The target is a bacterial protein containing the ligand-binding domain of an AsnC/Lrp transcription regulator, and the sequence here may be just one domain of it. The site is a mostly helical surface with an adjoining loop and strand, and the binder is a 121-residue nanobody.

Target sequence: MRAYILINVRPGKVRDVVSFVSGLEGVRHADACWGLPDVFVYVETPDEKKLNELVMENLQKLEGVERTETHIVVE

Starting nanobody: EVQLVESGGGLVQPGGSLRLSCAASGFAISDRDMAWYRQAPGKGRELVAGIATDGSLLYADSVKGRFTISRDNAKNTLYLQMNSLRPEDTAVYYCAAIQEDEPLGSITIHWGQGTLVTVSS

Computed backbone of the complex, before any changes:
């Protein structure tokens, strides 16, 4: 299962979020971008349960993360 | 060339403390973002704590106030002081060195082999 996670991050925490998100299980790329959202994360997980765990328990609970949007890749 | 060796894991009762160490070689730990991650059985690897090159700290909510990340640049060693341990802290703990490679901005992560922490009554 492939997805893009769009993340809004509190000012001053964007670099830290990009750096440390990169070590989470399933994260293949993380980049800071100008504009909104602040960070794009590309993930590959075995199934929807693991994708939800990554988003809910790891990304959303990370200091500086204000909002996430999950976009599951179709086909 | 780059190597990270964790130590200090073990069996501890709830409420106890452990200090994990990560000895680094092949690079200076002051030059890279350093972090502790952990993986419990059946779960994905999650962030525990990070320390950036500029000294900025980041903790997972679940460990904030109980765990402290630090480094000793003279010994080239990263530490994790774990206090008030709970059964849910049971996991293999991994040291990681995070390098942003200048060409194309790619990220390389070097992992240690892990040290097991078991918190059990």
């Amino acid at each position: 299962m492939r997805a893009y996670i769009l993340i809004n991050v509190r000012p001053g925490k964007v670099r830290d979020v990009v750096s440390f998100v990169s070590g989470l299980e399933g994260v293949r790329h993380a980049d800071a971008c100008w504009g909104l959202p602040d960070v794009f994360v590309y993930v590959e997980t075995p199934d929807e349960k693991k994708l939800n765990e990554l988003v809910m328990e790891n990304l959303q609970k990370l200091e500086g993360v204000e909002r996430t949007e999950t976009h599951i890749v179709v086909e | 060339e780059v190597q990270l060796v964790e130590s200090g894991g073990g069996l501890v009762q709830p409420g106890g403390s452990l200090r994990l160490s990560c000895a680094a070689s092949g690079f200076a730990i002051s030059d890279r973002d350093m972090a502790w991650y952990r993986q419990a059985p059946g779960k994905g690897r999650e962030l525990v704590a990070g320390i950036a090159t500029d000294g900025s700290l980041l903790y997972a909510d679940s460990v904030k106030g109980r765990f402290t990340i630090s480094r000793d640049n003279a010994k080239n060693t990263l530490y994790l002081q774990m206090n008030s341990l709970r059964p849910e802290d049971t996991a293999v703990y991994y040291c990681a060195a995070i390098q942003e490679d200048e060409p194309l901005g790619s990220i390389t992560i070097h992992w240690g082999q892990g040290t097991l922490v078991t918190v059990s009554s």

All structures and binding effects here are computed, and none is measured. Numbering runs sequentially along each chain, with no antibody scheme, and every edit is in the nanobody.

At the start, target F20 is surrounded by nanobody D33, A35, L47, L58 and I98. From the framework, Y37 hydrogen-bonds to that phenylalanine's backbone, R45 forms a salt bridge with target E25, and W111 lies against target G23. In CDR3, I107 and I109 rest on target S22.

Round 1 is L58M, in CDR2, which is predicted to bind better than the starting design. The leucine touches target F20 and L62, while the methionine keeps F20 and reaches target D16 and E63. Its longer, flexible chain may follow this surface more easily. L58M is carried forward.

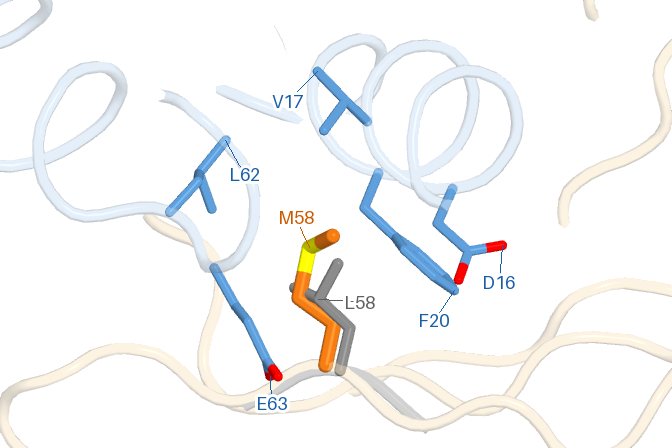
L58M with target D16, V17, F20, L62 and E63; in close-ups the old side chain is gray, the new one orange and the target's residues blue. These views use one predicted model apiece and draw its polar contacts as dashes; some don't hold up in repeat predictions, and the text doesn't count them.

For round 2, I98L in CDR3, predicted binding is about unchanged from the running best. Isoleucine contacts target S19 and F20, and leucine only F20. Either hydrophobic shape seems adequate beside the ring, and I98 stays.

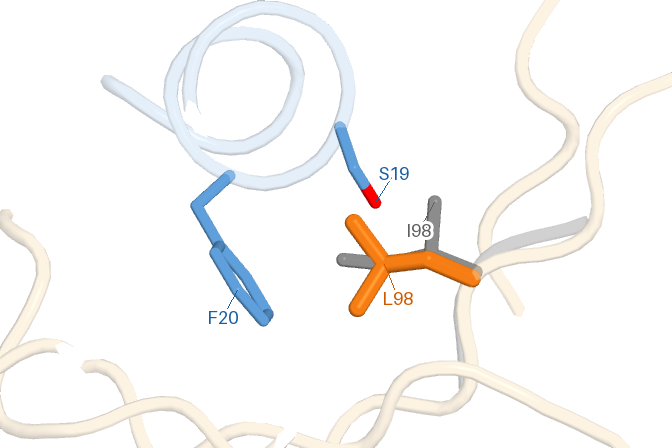
I98L with target S19 and F20.

So here's the deal with round 3, S56H in CDR2: it is predicted to bind worse. Serine and histidine both hydrogen-bond to target D16, so the contacts don't explain the drop. The running best keeps its serine.

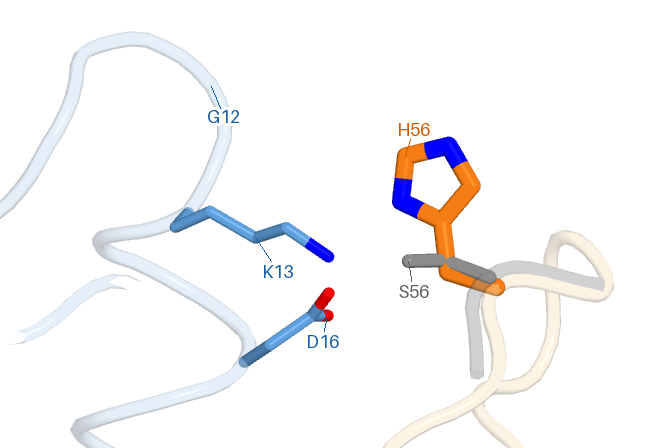
S56H with target G12, K13 and D16.

Relative to the running best, round 4's D33A, in CDR1, is expected to bind worse. The aspartate forms a salt bridge with target R15, hydrogen-bonds to target S19 and leans on target F20. Alanine keeps only the ring contact, so losing the carboxylate's polar interactions is the likely cost.

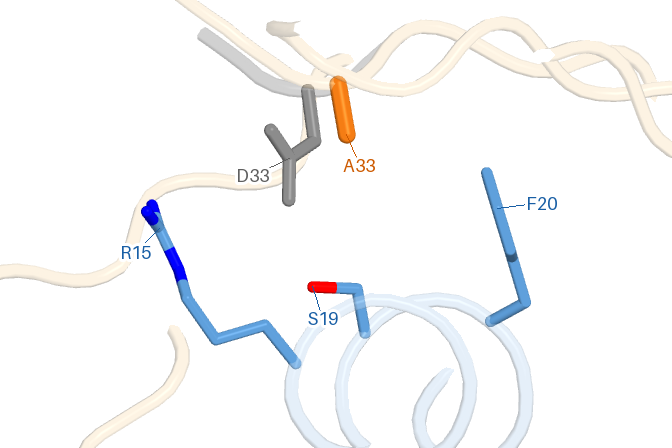
D33A with target R15, S19 and F20.

With G50I in round 5, predicted binding deteriorates sharply. This CDR2 glycine just grazes target F20, and the isoleucine variant cannot be placed reliably on the target. A plausible reading is that having no side chain here leaves room for the ring.

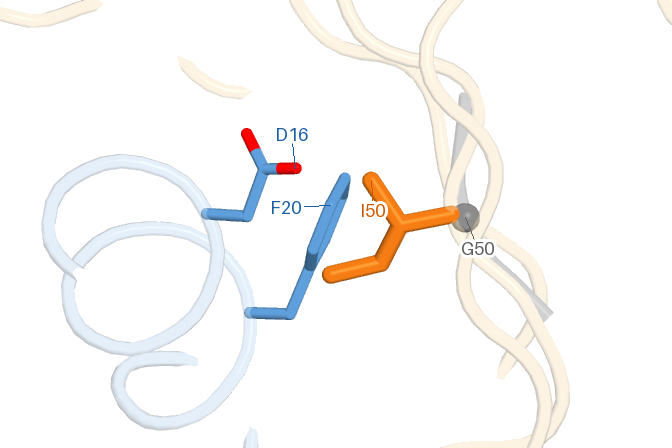
G50I laid onto the earlier design's pose, with target D16 and F20.

Round 6 pairs D33T with S56N, and the variant is expected to bind worse. Threonine stays against target F20 but loses the bonds to target R15 and S19. Asparagine only brushes target D16, where serine made a hydrogen bond, and nanobody M58 loses its D16 contact too. Both positions give up polar interactions, so neither can take the blame alone.

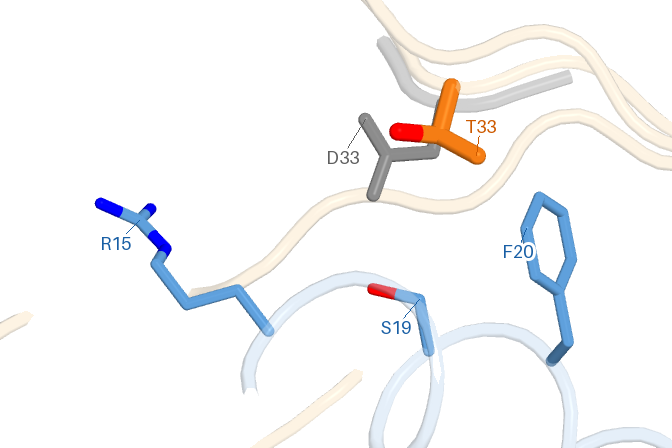
D33T with target R15, S19 and F20.

Round 7, A52Y in CDR2 plus I109T in CDR3, is predicted to bind far worse than the running best. Beforehand, the alanine skims target R15, D16 and F20, and the isoleucine covers target S22. Afterward there is no trustworthy model of the complex. Tyrosine may crowd the helix, threonine may supply too little hydrophobic surface, or both.

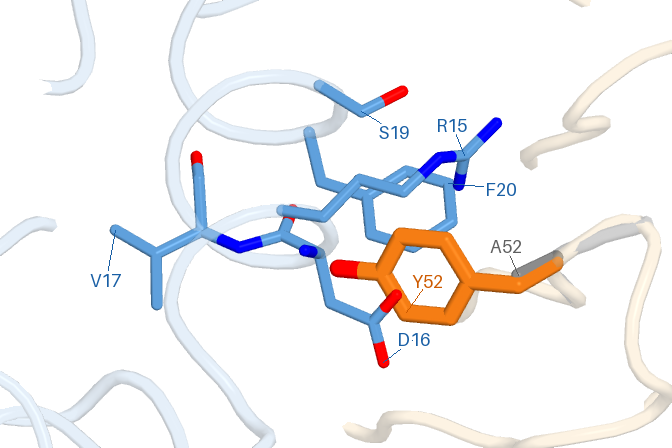
A52Y laid onto the earlier design's pose, with target R15, D16, V17, S19 and F20.

For round 8, E100H in CDR3, predicted binding improves. The glutamate has no lasting contact with the target, whereas histidine lies against target R15 and S19 and hydrogen-bonds to the serine. You might expect an acid to suit a nearby arginine, but a flat polar ring that actually meets the surface appears more useful. E100H joins L58M in the running best.

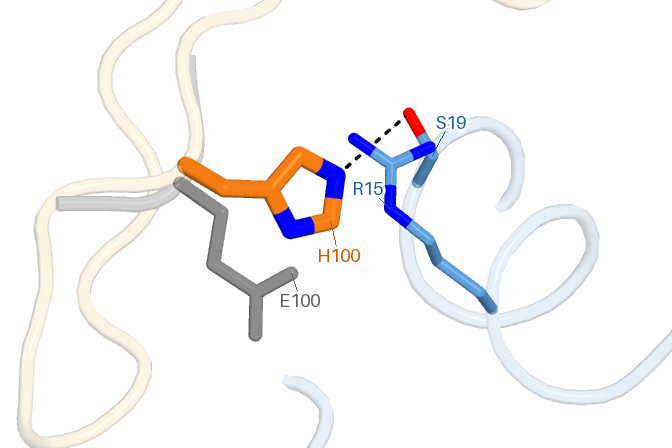
E100H with target R15 and S19.

Here's the deal with round 9, S106R plus I107V in CDR3: it is predicted to bind better. The serine has no steady partner, but arginine reaches the target's strand, lying along H29 and D31 with a hydrogen bond to the first and a salt bridge to the second. Valine only skims target V18, S19 and S22, where isoleucine sat against V18 and S22.

Elsewhere, nanobody L104 gains contact with target R15, nanobody H100 sits less closely on target S19, and nanobody D33 comes near the like charge of target D16. The new salt bridge is an attractive explanation, though this round alone can't separate the edits. Both are carried forward.

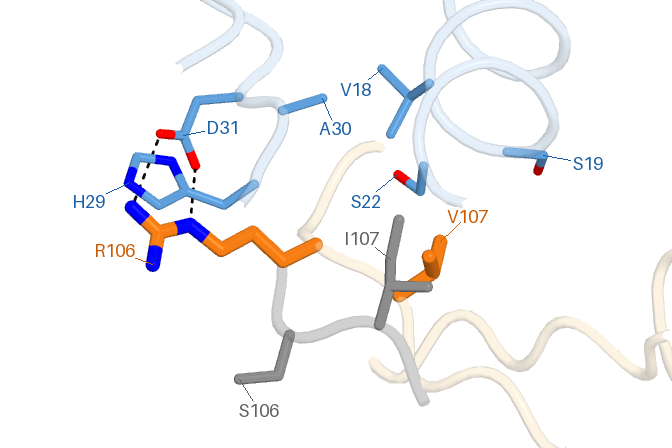
S106R and I107V with target V18, S19, S22, H29, A30 and D31.

Relative to that running best, round 10's R106L is expected to bind worse. Leucine keeps none of arginine's interactions with target H29 and D31. Nanobody H100 settles back against target S19, while nanobody L104 leaves target R15. This single edit shows that the arginine matters in the model, presumably through its reach and charge.

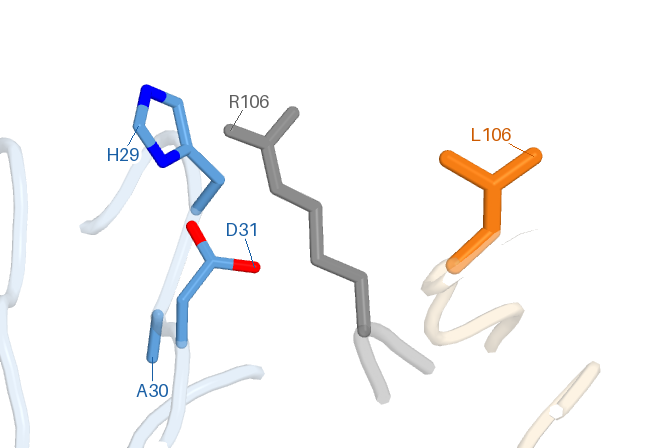
R106L with target H29, A30 and D31.

With D33E in round 11, computed binding deteriorates. Glutamate keeps the salt bridge to target R15 and the hydrogen bond to target S19, and is still near target D16. But it no longer nestles against target S19 and F20, and a new backbone hydrogen bond from nanobody P103 to target R15 evidently doesn't compensate. Length seems to matter here as well as charge.

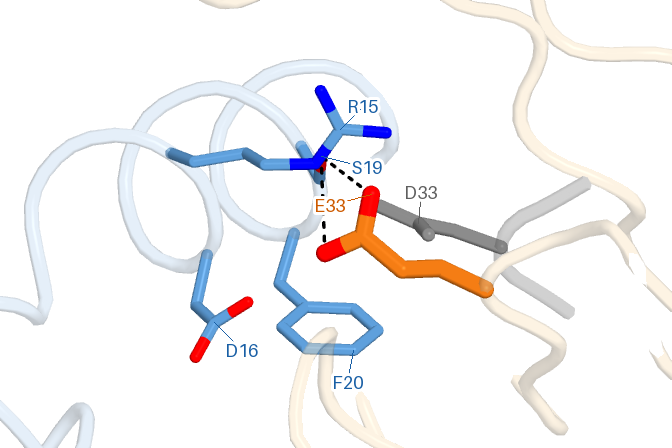
D33E with target R15, D16, S19 and F20.

Round 12 combines A52I with I109R, and the variant is expected to bind far worse. Isoleucine presses on target R15, D16 and F20, which alanine only grazed. Arginine keeps the contact with target S22 and adds hydrogen bonds to the target backbone at S22, V27 and R28. Meanwhile, target F20 gains nanobody Y37 but loses nanobody D33, which also moves away from target D16, and nanobody L104 leaves target R15.

The added contacts don't account for so large a drop. Extra bulk may disturb the existing fit, but either edit could be responsible.

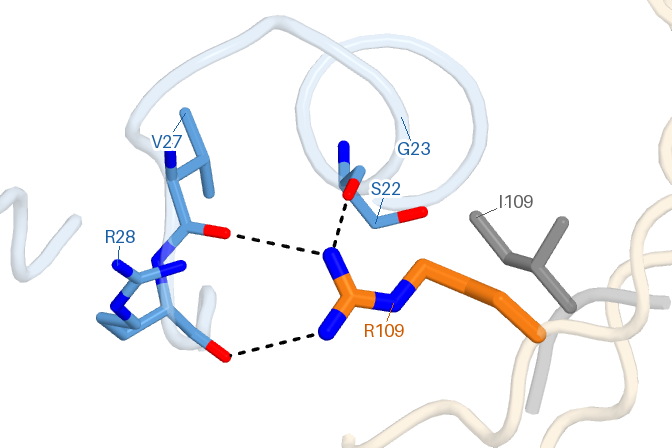
I109R with target S22, G23, V27 and R28.

Round 13's R106Y is predicted to bind worse than the running best. Tyrosine only brushes target D31, giving up both the salt bridge there and the hydrogen bond to target H29, although nanobody H100 picks up target V18. A large side chain with a neutral hydroxyl is apparently no substitute for a positive one.

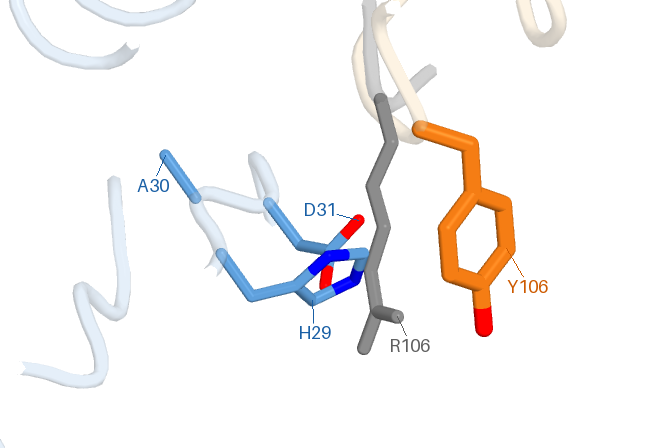
R106Y with target H29, A30 and D31.

For round 14, T53F in CDR2, predicted binding stays about the same. Threonine makes glancing contact with target R15, and phenylalanine lies properly against it. The closer contact brings no clear benefit, so T53 stays.

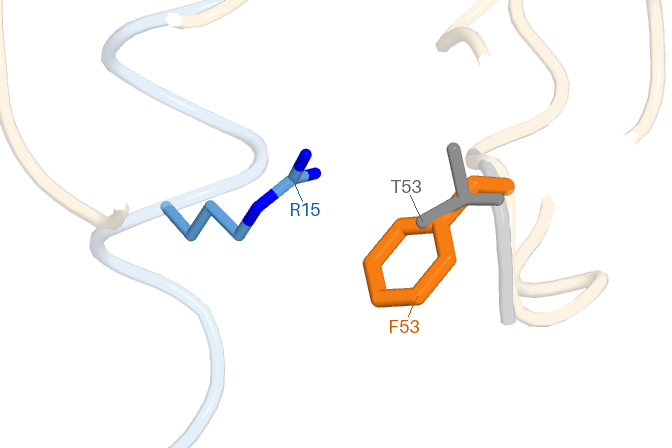
T53F with target R15.

Here's how round 15, R106I plus V107I, comes out: it is predicted to bind far worse. The running best holds target H29 and D31 through the arginine, with the valine lightly touching the helix, but this variant has no dependable bound arrangement. Restoring the original isoleucine at 107 doesn't rescue the loss of arginine, and without new contacts to read, the size of the drop is unexplained.

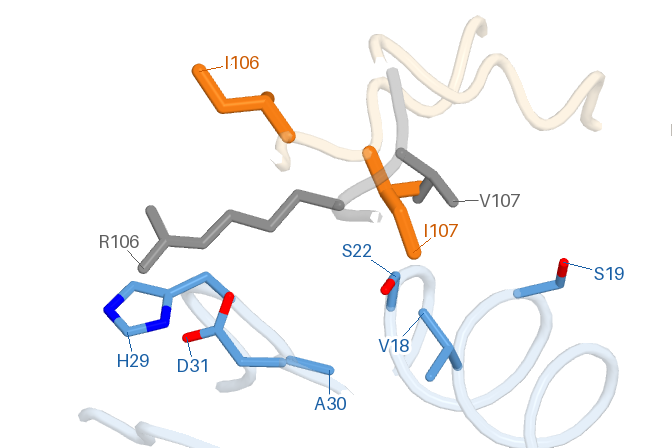
R106I and V107I laid onto the earlier design's pose, with target V18, S19, S22, H29, A30 and D31.

Relative to the running best, round 16's G50F is expected to bind far worse. Where glycine hardly met target F20, phenylalanine contacts target D16, S19 and F20. However, nanobody D33, A35 and I98 all lose their hold on F20. As suspected with isoleucine, bulk here seems to keep the target's ring out of its pocket.

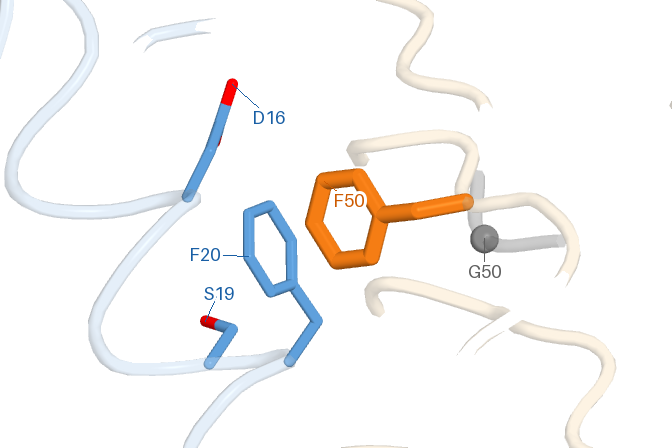
G50F with target D16, S19 and F20.

With D33K in round 17, predicted binding falls steeply, and the variant can't be positioned with any certainty. The aspartate that paired with target R15 and bonded to target S19 becomes a long, positive side chain. Repulsion from the arginine and a poor fit are both likely.

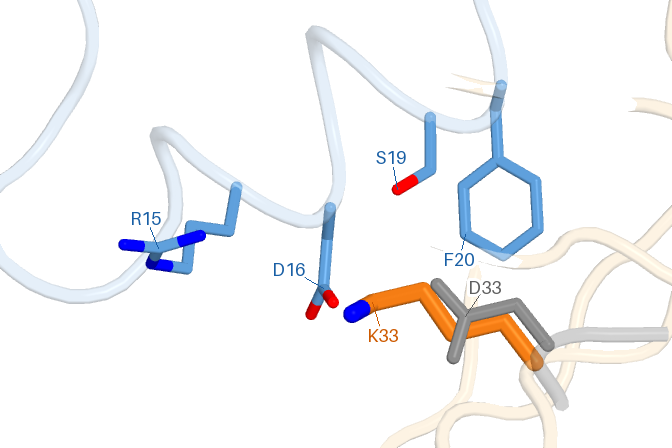
D33K laid onto the earlier design's pose, with target R15, D16, S19 and F20.

Round 18 puts G50L together with I109R, and the variant is expected to bind far worse. No reliable complex emerges to compare with glycine's light touch on target F20 and isoleucine's contact with target S22. The other edits at position 50 make leucine a strong suspect, but the arginine may contribute.

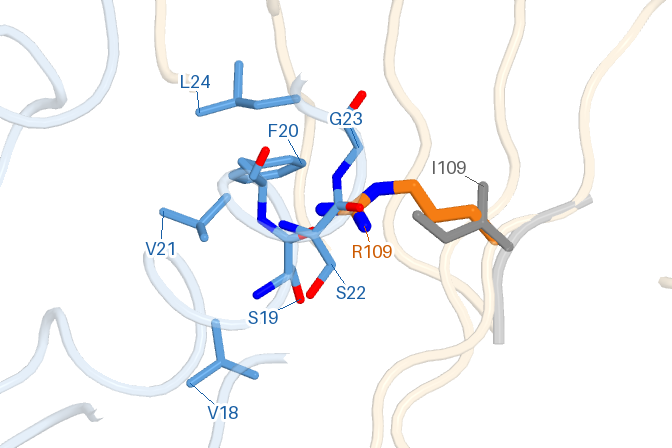
I109R laid onto the earlier design's pose, with target V18, S19, F20, V21, S22, G23 and L24.

The overall best is the round 9 design, carrying L58M, E100H, S106R and I107V. It is predicted to bind far better than the start, and its interface is modelled with confidence.

Final nanobody: EVQLVESGGGLVQPGGSLRLSCAASGFAISDRDMAWYRQAPGKGRELVAGIATDGSLMYADSVKGRFTISRDNAKNTLYLQMNSLRPEDTAVYYCAAIQHDEPLGRVTIHWGQGTLVTVSS

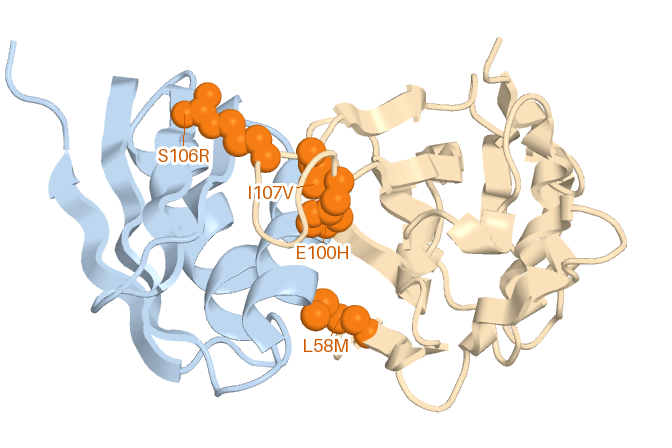
The whole final complex, with the target pale blue, the nanobody pale orange and side chains that differ from the start as orange spheres.

So what does this target want? The predictions favor a pocket for target F20, lined by nanobody A35, L47, M58 and I98, with glycine at 50 leaving room. Methionine is preferred to leucine at 58, while isoleucine and leucine do about equally at 98. Framework Y37, R45 and W111 hold the target around G23 and E25, and the backbone of nanobody G42 bonds to target K50, though none of these is tested by an edit.

Around that pocket, the predictions favor closely matched polar side chains: aspartate at 33 for target R15 and S19, serine at 56 for target D16, histidine at 100 for target R15 and S19, and arginine at 106 for target H29 and D31.

They argue against bulk at nanobody position 50, against lengthening, neutralizing or reversing the charge of D33, and against swapping R106 for a hydrophobic or aromatic residue. Enlarging nanobody A52 while replacing I109 also fares very badly, although those effects are never separated. Be wary of any edit that gains contacts of its own while its neighbors lose theirs with target F20.